# Substitutions in a minibinder against gamma-glutamylcyclotransferase

The binder covered a patch of a Bacteroidota gamma-glutamylcyclotransferase formed by two helices and their neighboring loops, where aromatic side chains lay among charged ones. The 94-residue minibinder met this surface with its third and fourth helices.

Target sequence: MKQDQHHLFVYGSLRKGFHHAVHQYISKYFSFVCNGKIKGTLSDMGEYPAATPCEEEHYIIGELYVINNEDEFNWAIEQLDEYEGLFPEEDEGEKVLFQREMTTVFADTGDIKHAWVYWYNGDISGRPVIASGDVMQYIREKYKQST

Starting binder: DSEEEEFDKLIEYLRRELPDDEPPELLDELIDLVAKYRRGKISDEELREDLSKILRKLYRYIRRKFPDFGQRRDVVATILLIMIFVVALIERRR

All structures and effects on binding described here came from computational prediction, not laboratory tests. Each round made substitutions in the best design so far, always on the binder.

## Helix 4 against the target's aromatic residues

Round 1 tried Met83Glu, at a methionine that lay against the target's Tyr25, Trp75 and Gln79. In this binder, the substitution was predicted to boost binding, and it was kept. The glutamate stayed against Tyr25 and Trp75 and formed hydrogen bonds to Trp75 and the target's Tyr29. These rings carry hydrogen-bond donors, which may explain how a charged group fitted among them.

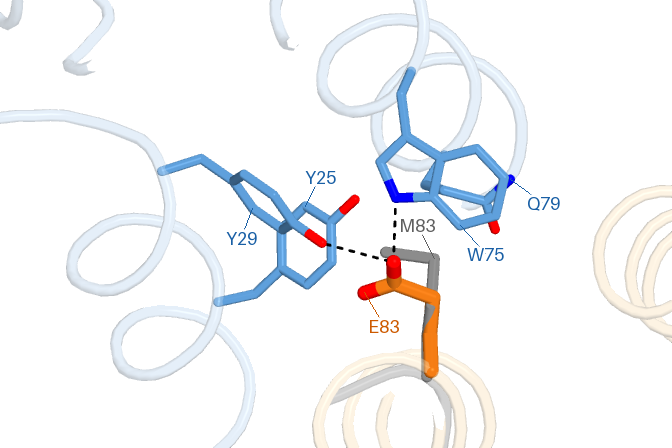
Met83Glu beside the target's Tyr25, Tyr29, Trp75 and Gln79, with the old side chain gray, the new one orange and target residues blue. Here and below, any dashes link polar atoms that lie close in one sampled model; the text follows the consensus of the predictions, so the two can differ.

Round 2 tried Leu80Val, where leucine nestled among the target's Tyr25, Gln79 and Tyr83. Following this change, the binder was expected to bind far less tightly. It could not be placed reliably on the target. Valine is shorter and branches near the backbone, so it probably could not fill the same space.

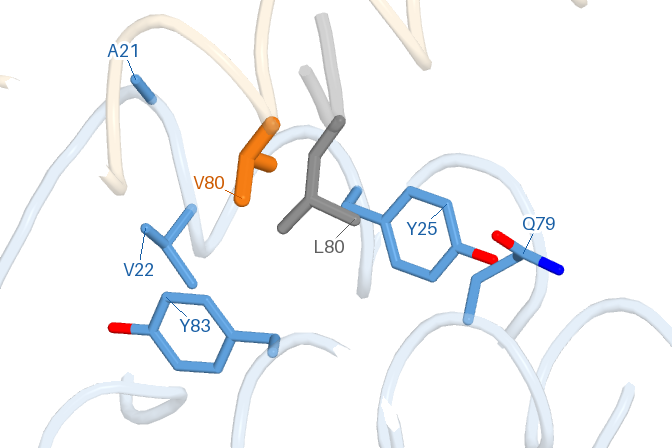
Leu80Val with the target's Ala21, Val22, Tyr25, Gln79 and Tyr83.

Round 3 combined Leu55Asn/Leu80Trp/Glu83Arg. Leu55 only grazed the target's Gln79, Leu80 sat between the target's tyrosines, and Glu83 held its new hydrogen bonds. Predicted binding by this variant trailed far behind that of the best design so far. Asn55 found no steady partner, while Trp80 still touched both tyrosines. Arg83 left the aromatic rings for the target's Gln79 and Glu82. Tryptophan's bulk or the lost ring contacts could have been responsible.

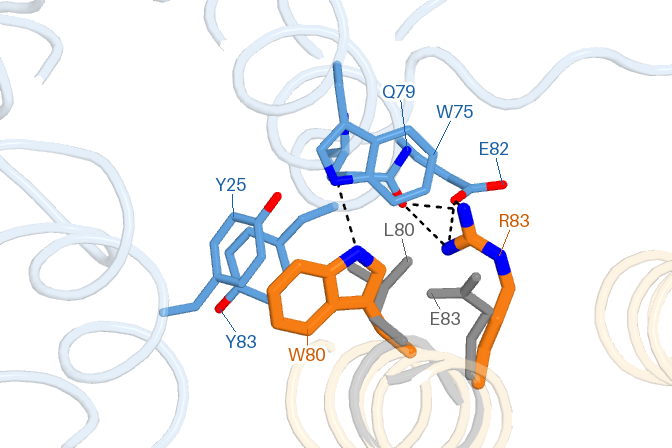
Leu80Trp/Glu83Arg with the target's Tyr25, Trp75, Gln79, Glu82 and Tyr83, the old binder laid onto the new pose.

Round 4 combined Arg60Ile/Leu80Thr/Leu81Tyr. Arg60 formed a salt bridge with the target's Glu90, Leu80 occupied its usual niche, and Leu81 rested on the target's Ala21 and Gln24. Together, the substitutions were predicted to reduce binding sharply. No dependable pose emerged. Threonine is shaped like valine, making position 80 a suspect, though the other changes could also have contributed.

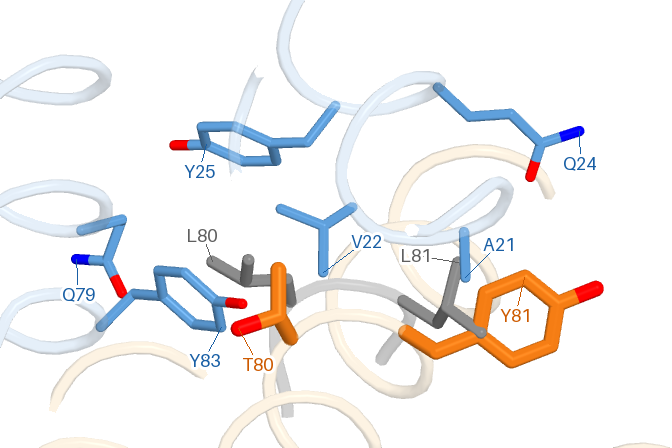
Leu80Thr/Leu81Tyr with the target's Ala21, Val22, Gln24, Tyr25, Gln79 and Tyr83.

Round 5 tried Glu83Ile, replacing the glutamate bonded to the target's Tyr29 and Trp75. Following this change, the binder was expected to bind more tightly, and isoleucine was carried forward. It lay against the target's Tyr25, Trp75 and Gln79, and the binder's Tyr59 gained a hydrogen bond to Gln79. The glutamate's bonds were thus dispensable. Isoleucine may have covered the rings without the cost of burying a charge, although the contacts did not explain its advantage over the original methionine.

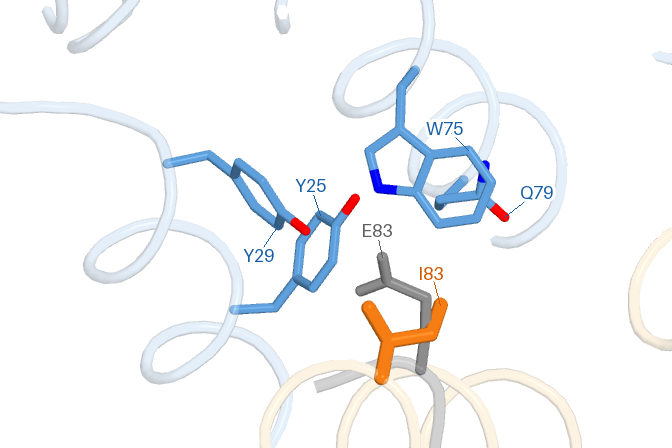
Glu83Ile with the target's Tyr25, Tyr29, Trp75 and Gln79.

## Along the two target helices

Round 6 paired Arg48Met/Val87Ala. Arg48 by now only brushed the target's Glu72, and Val87 leaned on the target's Lys28. Modelled binding by the variant surpassed that of the best design so far, and both substitutions stayed. Met48 settled against the target's Trp75, Ala87 made only faint contact with Lys28 and Tyr29, and the binder's Ile83 reached Tyr29. Methionine's flexible, nonpolar chain plausibly suited the tryptophan ring, but neither change was tested alone.

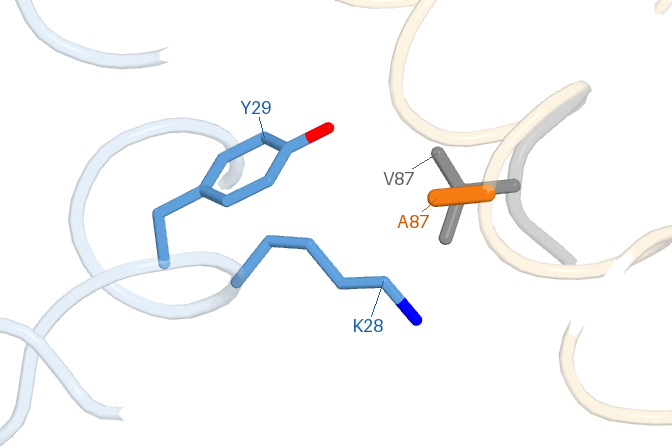
Val87Ala with the target's Lys28 and Tyr29.

Round 7 tried Leu80Asp, again at the leucine between the target's Tyr25, Gln79 and Tyr83. In this binder, it was predicted to reduce binding greatly. The binding pose became uncertain. Aspartate probably both underfilled the niche and brought a charge into nonpolar surroundings.

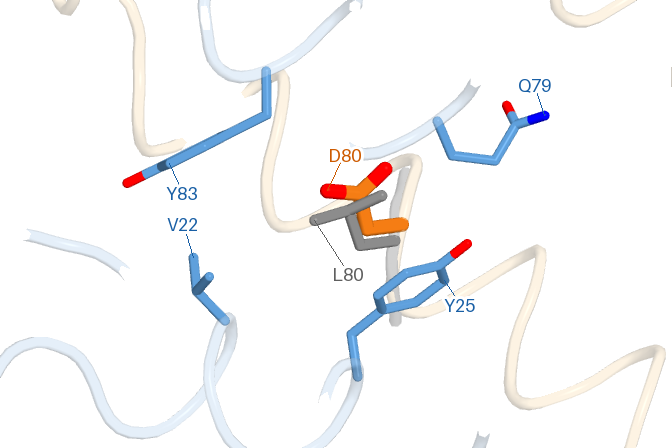
Leu80Asp with the target's Val22, Tyr25, Gln79 and Tyr83, the variant laid onto the earlier design's pose.

Round 8 tried Ile84Val, where isoleucine touched the target's Gln24, Tyr25 and Lys28. Afterward, the binder was expected to bind about as tightly as the best design so far, which remained in place. Valine kept only Tyr25, while the binder's Ala87 came against Lys28. Isoleucine's extra carbon apparently contributed little.

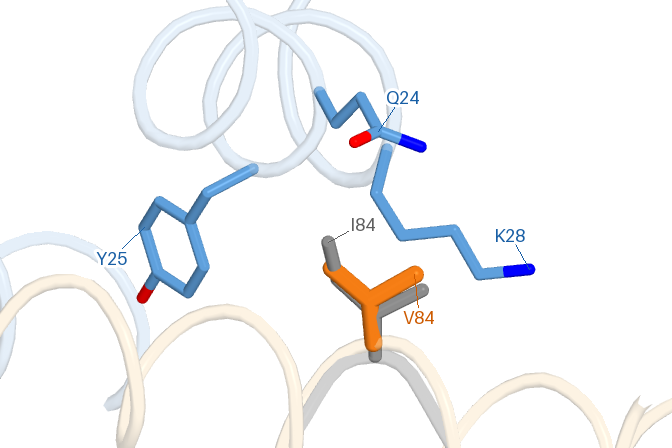
Ile84Val with the target's Gln24, Tyr25 and Lys28.

## From the target's loops to its helices

Round 9 combined Arg63Asn/Arg73Phe/Val76Met. Arg63 formed a salt bridge with the target's Glu82 and contacted its Phe87. Arg73 hydrogen-bonded to the target's Ser13 and Tyr83 backbone and paired with its Glu84, while Val76 touched its Glu82 and Tyr83. Computed binding by the variant fell far below that of the best design so far. The binder adopted a different pose, with Asn63 at the target's Glu47, Phe73 near its Gly12, Ser13 and Phe18, and Met76 on its Tyr83 and Phe87. Removing two positive charges from an acidic surface may have unseated it.

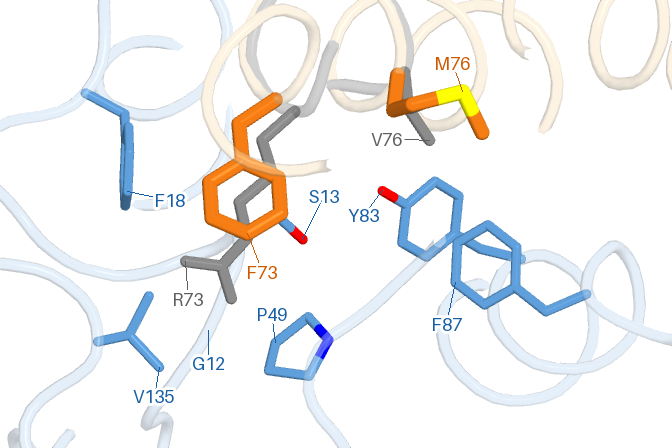
Arg73Phe/Val76Met with the target's Gly12, Ser13, Phe18, Pro49, Tyr83, Phe87 and Val135, the old binder laid onto the new pose.

Round 10 tried Leu55Tyr, at a leucine that skimmed the target's Trp75 and Gln79. In this binder, the substitution was predicted to leave binding essentially unaltered, and it was not kept. Tyrosine reached Trp75, but the binder's Leu51 lost that contact, so one may simply have replaced the other.

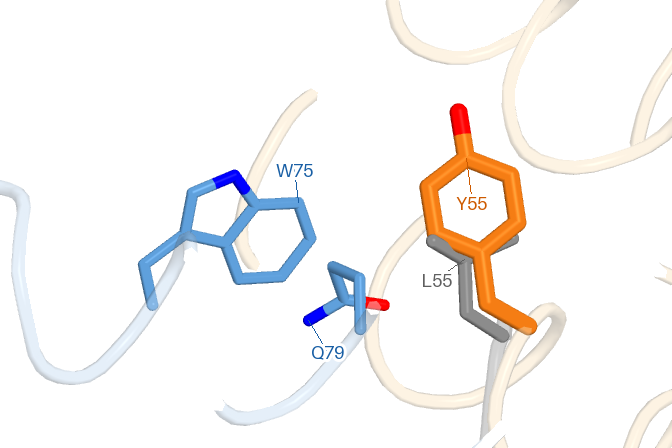
Leu55Tyr with the target's Trp75 and Gln79.

Round 11 combined Asp74Glu/Ile84Val/Ala88Asp. Asp74 hardly reached the target's His19, Ile84 touched its Gln24, Tyr25 and Lys28, and Ala88 lay at the fringe of Lys28. Following these changes, the binder was expected to bind more tightly, and all three were retained. The longer Glu74 hydrogen-bonded to His19, Val84 contacted Tyr25 and Lys28, and Asp88 formed a salt bridge with Lys28. Since Ile84Val alone had made little difference, one or both acidic substitutions probably supplied the gain.

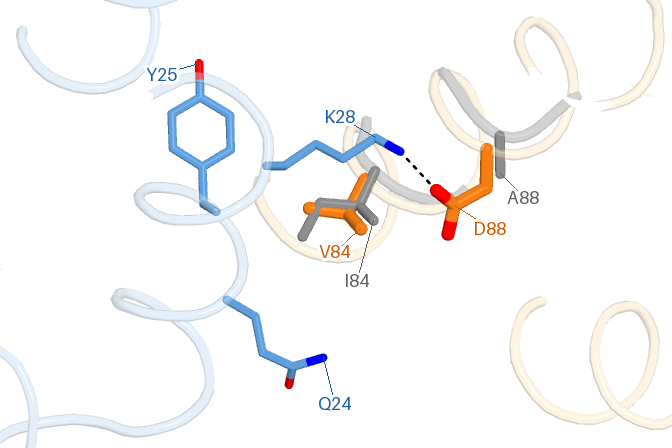
Ile84Val/Ala88Asp with the target's Gln24, Tyr25 and Lys28.

## Around the target's Tyr83, Glu84 and Trp75

Round 12 tried Arg73His, at the arginine linking the target's Ser13, Tyr83 and Glu84. Predicted binding by the variant resembled that of the best design so far, so arginine stayed. Histidine retained only the contact with Tyr83, suggesting that the polar bonds mattered less than their appearance implied.

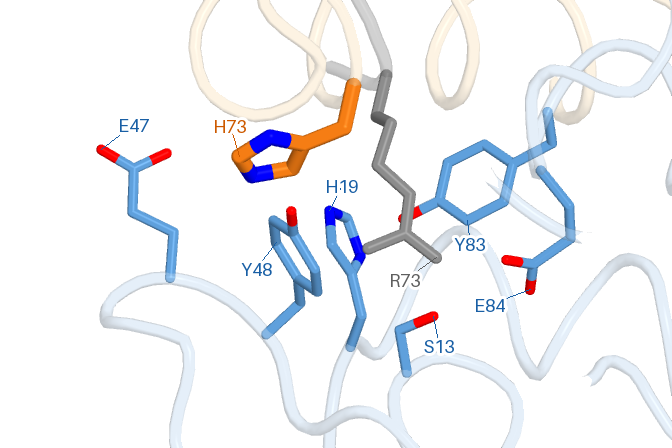
Arg73His with the target's Ser13, His19, Glu47, Tyr48, Tyr83 and Glu84.

Round 13 combined Met48Ile/Phe69Tyr/Ile83Met. Met48 rested on the target's Trp75, Phe69 lay among its Tyr48, Glu84, Leu97 and Phe98, and Ile83 touched its Tyr25, Tyr29, Trp75 and Gln79. In this binder, the set was predicted to reduce binding and was dropped. Ile48 kept Trp75, Tyr69 added a hydrogen bond to Glu84, and Met83 lacked the Tyr29 contact. Methionine's return fitted the earlier preference for isoleucine, but its share of the loss was not isolated.

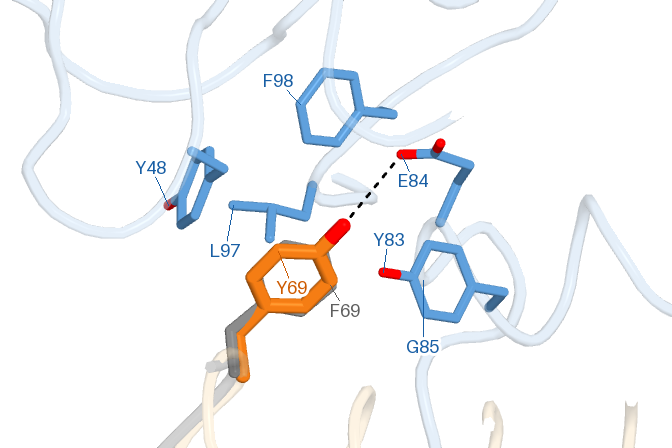
Phe69Tyr with the target's Tyr48, Tyr83, Glu84, Gly85, Leu97 and Phe98.

Round 14 tried Arg73Lys, again at the arginine facing the target's Ser13, Tyr83 and Glu84. Following this change, the binder was expected to bind about as tightly as before, and arginine remained. Lysine preserved the Ser13 bond, the Tyr83 contact and the Glu84 salt bridge. Contact with Tyr83, shared with arginine and histidine, may have been what counted.

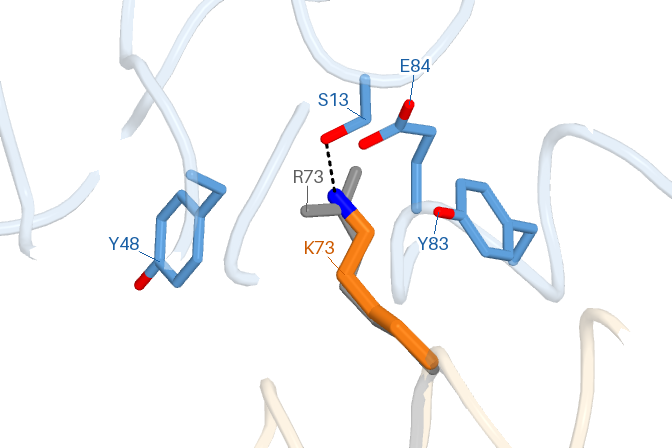
Arg73Lys with the target's Ser13, Tyr48, Tyr83 and Glu84.

Round 15 tried Val76Ile, where valine touched the target's Glu82 and Tyr83. Modelled binding by the variant was similar to that of the best design so far, so valine stayed. Isoleucine contacted only Tyr83, and its added bulk seemingly found nothing more to fill.

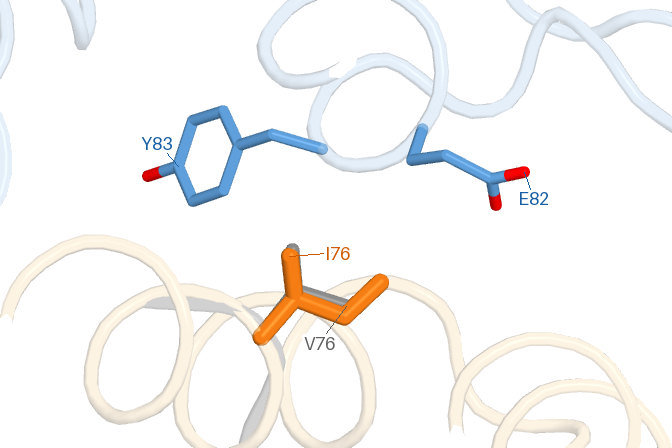
Val76Ile with the target's Glu82 and Tyr83.

Round 16 paired Ser52Asp/Gln71Met, at residues in marginal contact with the target's Trp75 and Glu47, respectively. The pair was predicted to have little effect on binding and was not adopted. Asp52 touched Trp75 and Met71 found no lasting partner, consistent with both positions being peripheral.

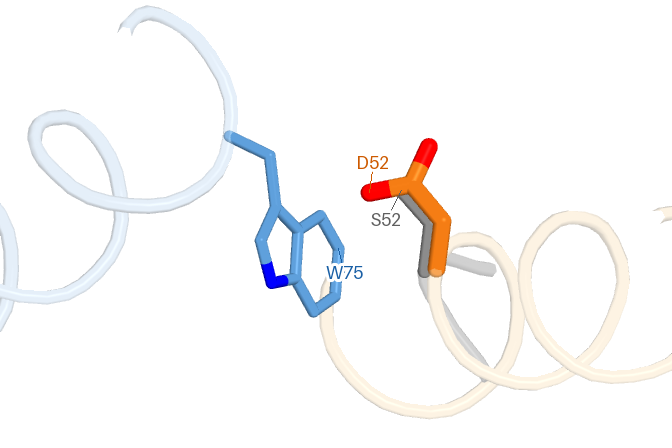
Ser52Asp with the target's Trp75.

## What the predictions favor

The overall best design came from round 11 and carried Arg48Met/Asp74Glu/Met83Ile/Ile84Val/Val87Ala/Ala88Asp. Its interface was modelled with confidence, and its predicted binding far exceeded that of the starting binder.

Final binder: DSEEEEFDKLIEYLRRELPDDEPPELLDELIDLVAKYRRGKISDEELMEDLSKILRKLYRYIRRKFPDFGQRREVVATILLIIVFVADLIERRR

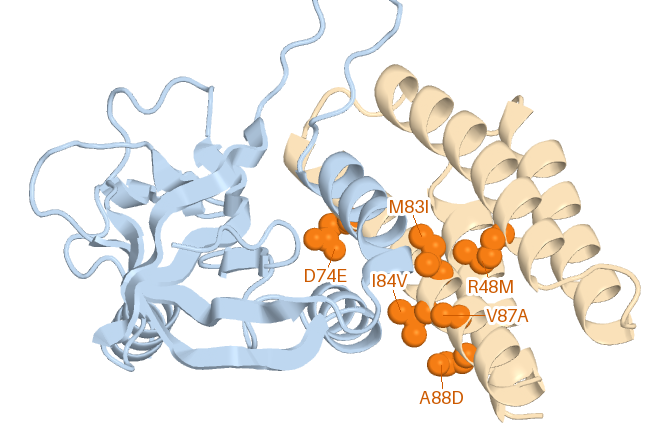
The final complex, with the target pale blue, the binder pale orange and side chains that differ from the start as orange spheres.

The predictions favored a nonpolar center: binder Leu80 between the target's Tyr25 and Tyr83, and binder Ile83 against its Tyr25, Tyr29 and Trp75. The best design also set Met48, Leu51 and Leu55 on Trp75, and Phe69 near the target's Tyr48, Leu97 and Phe98. Around this center, acidic binder residues at 74, 88 and 91 faced the target's His19 and Lys28, while arginines at 63 and 73 faced its glutamates, though these pairings were not all tested separately.

There was latitude for arginine, lysine or histidine at binder position 73, and for valine or isoleucine at 76 and 84. The predictions argued against stripping both arginines while enlarging Val76, and above all against replacing Leu80: valine and aspartate each sharply weakened predicted binding, as did the combinations containing threonine or tryptophan.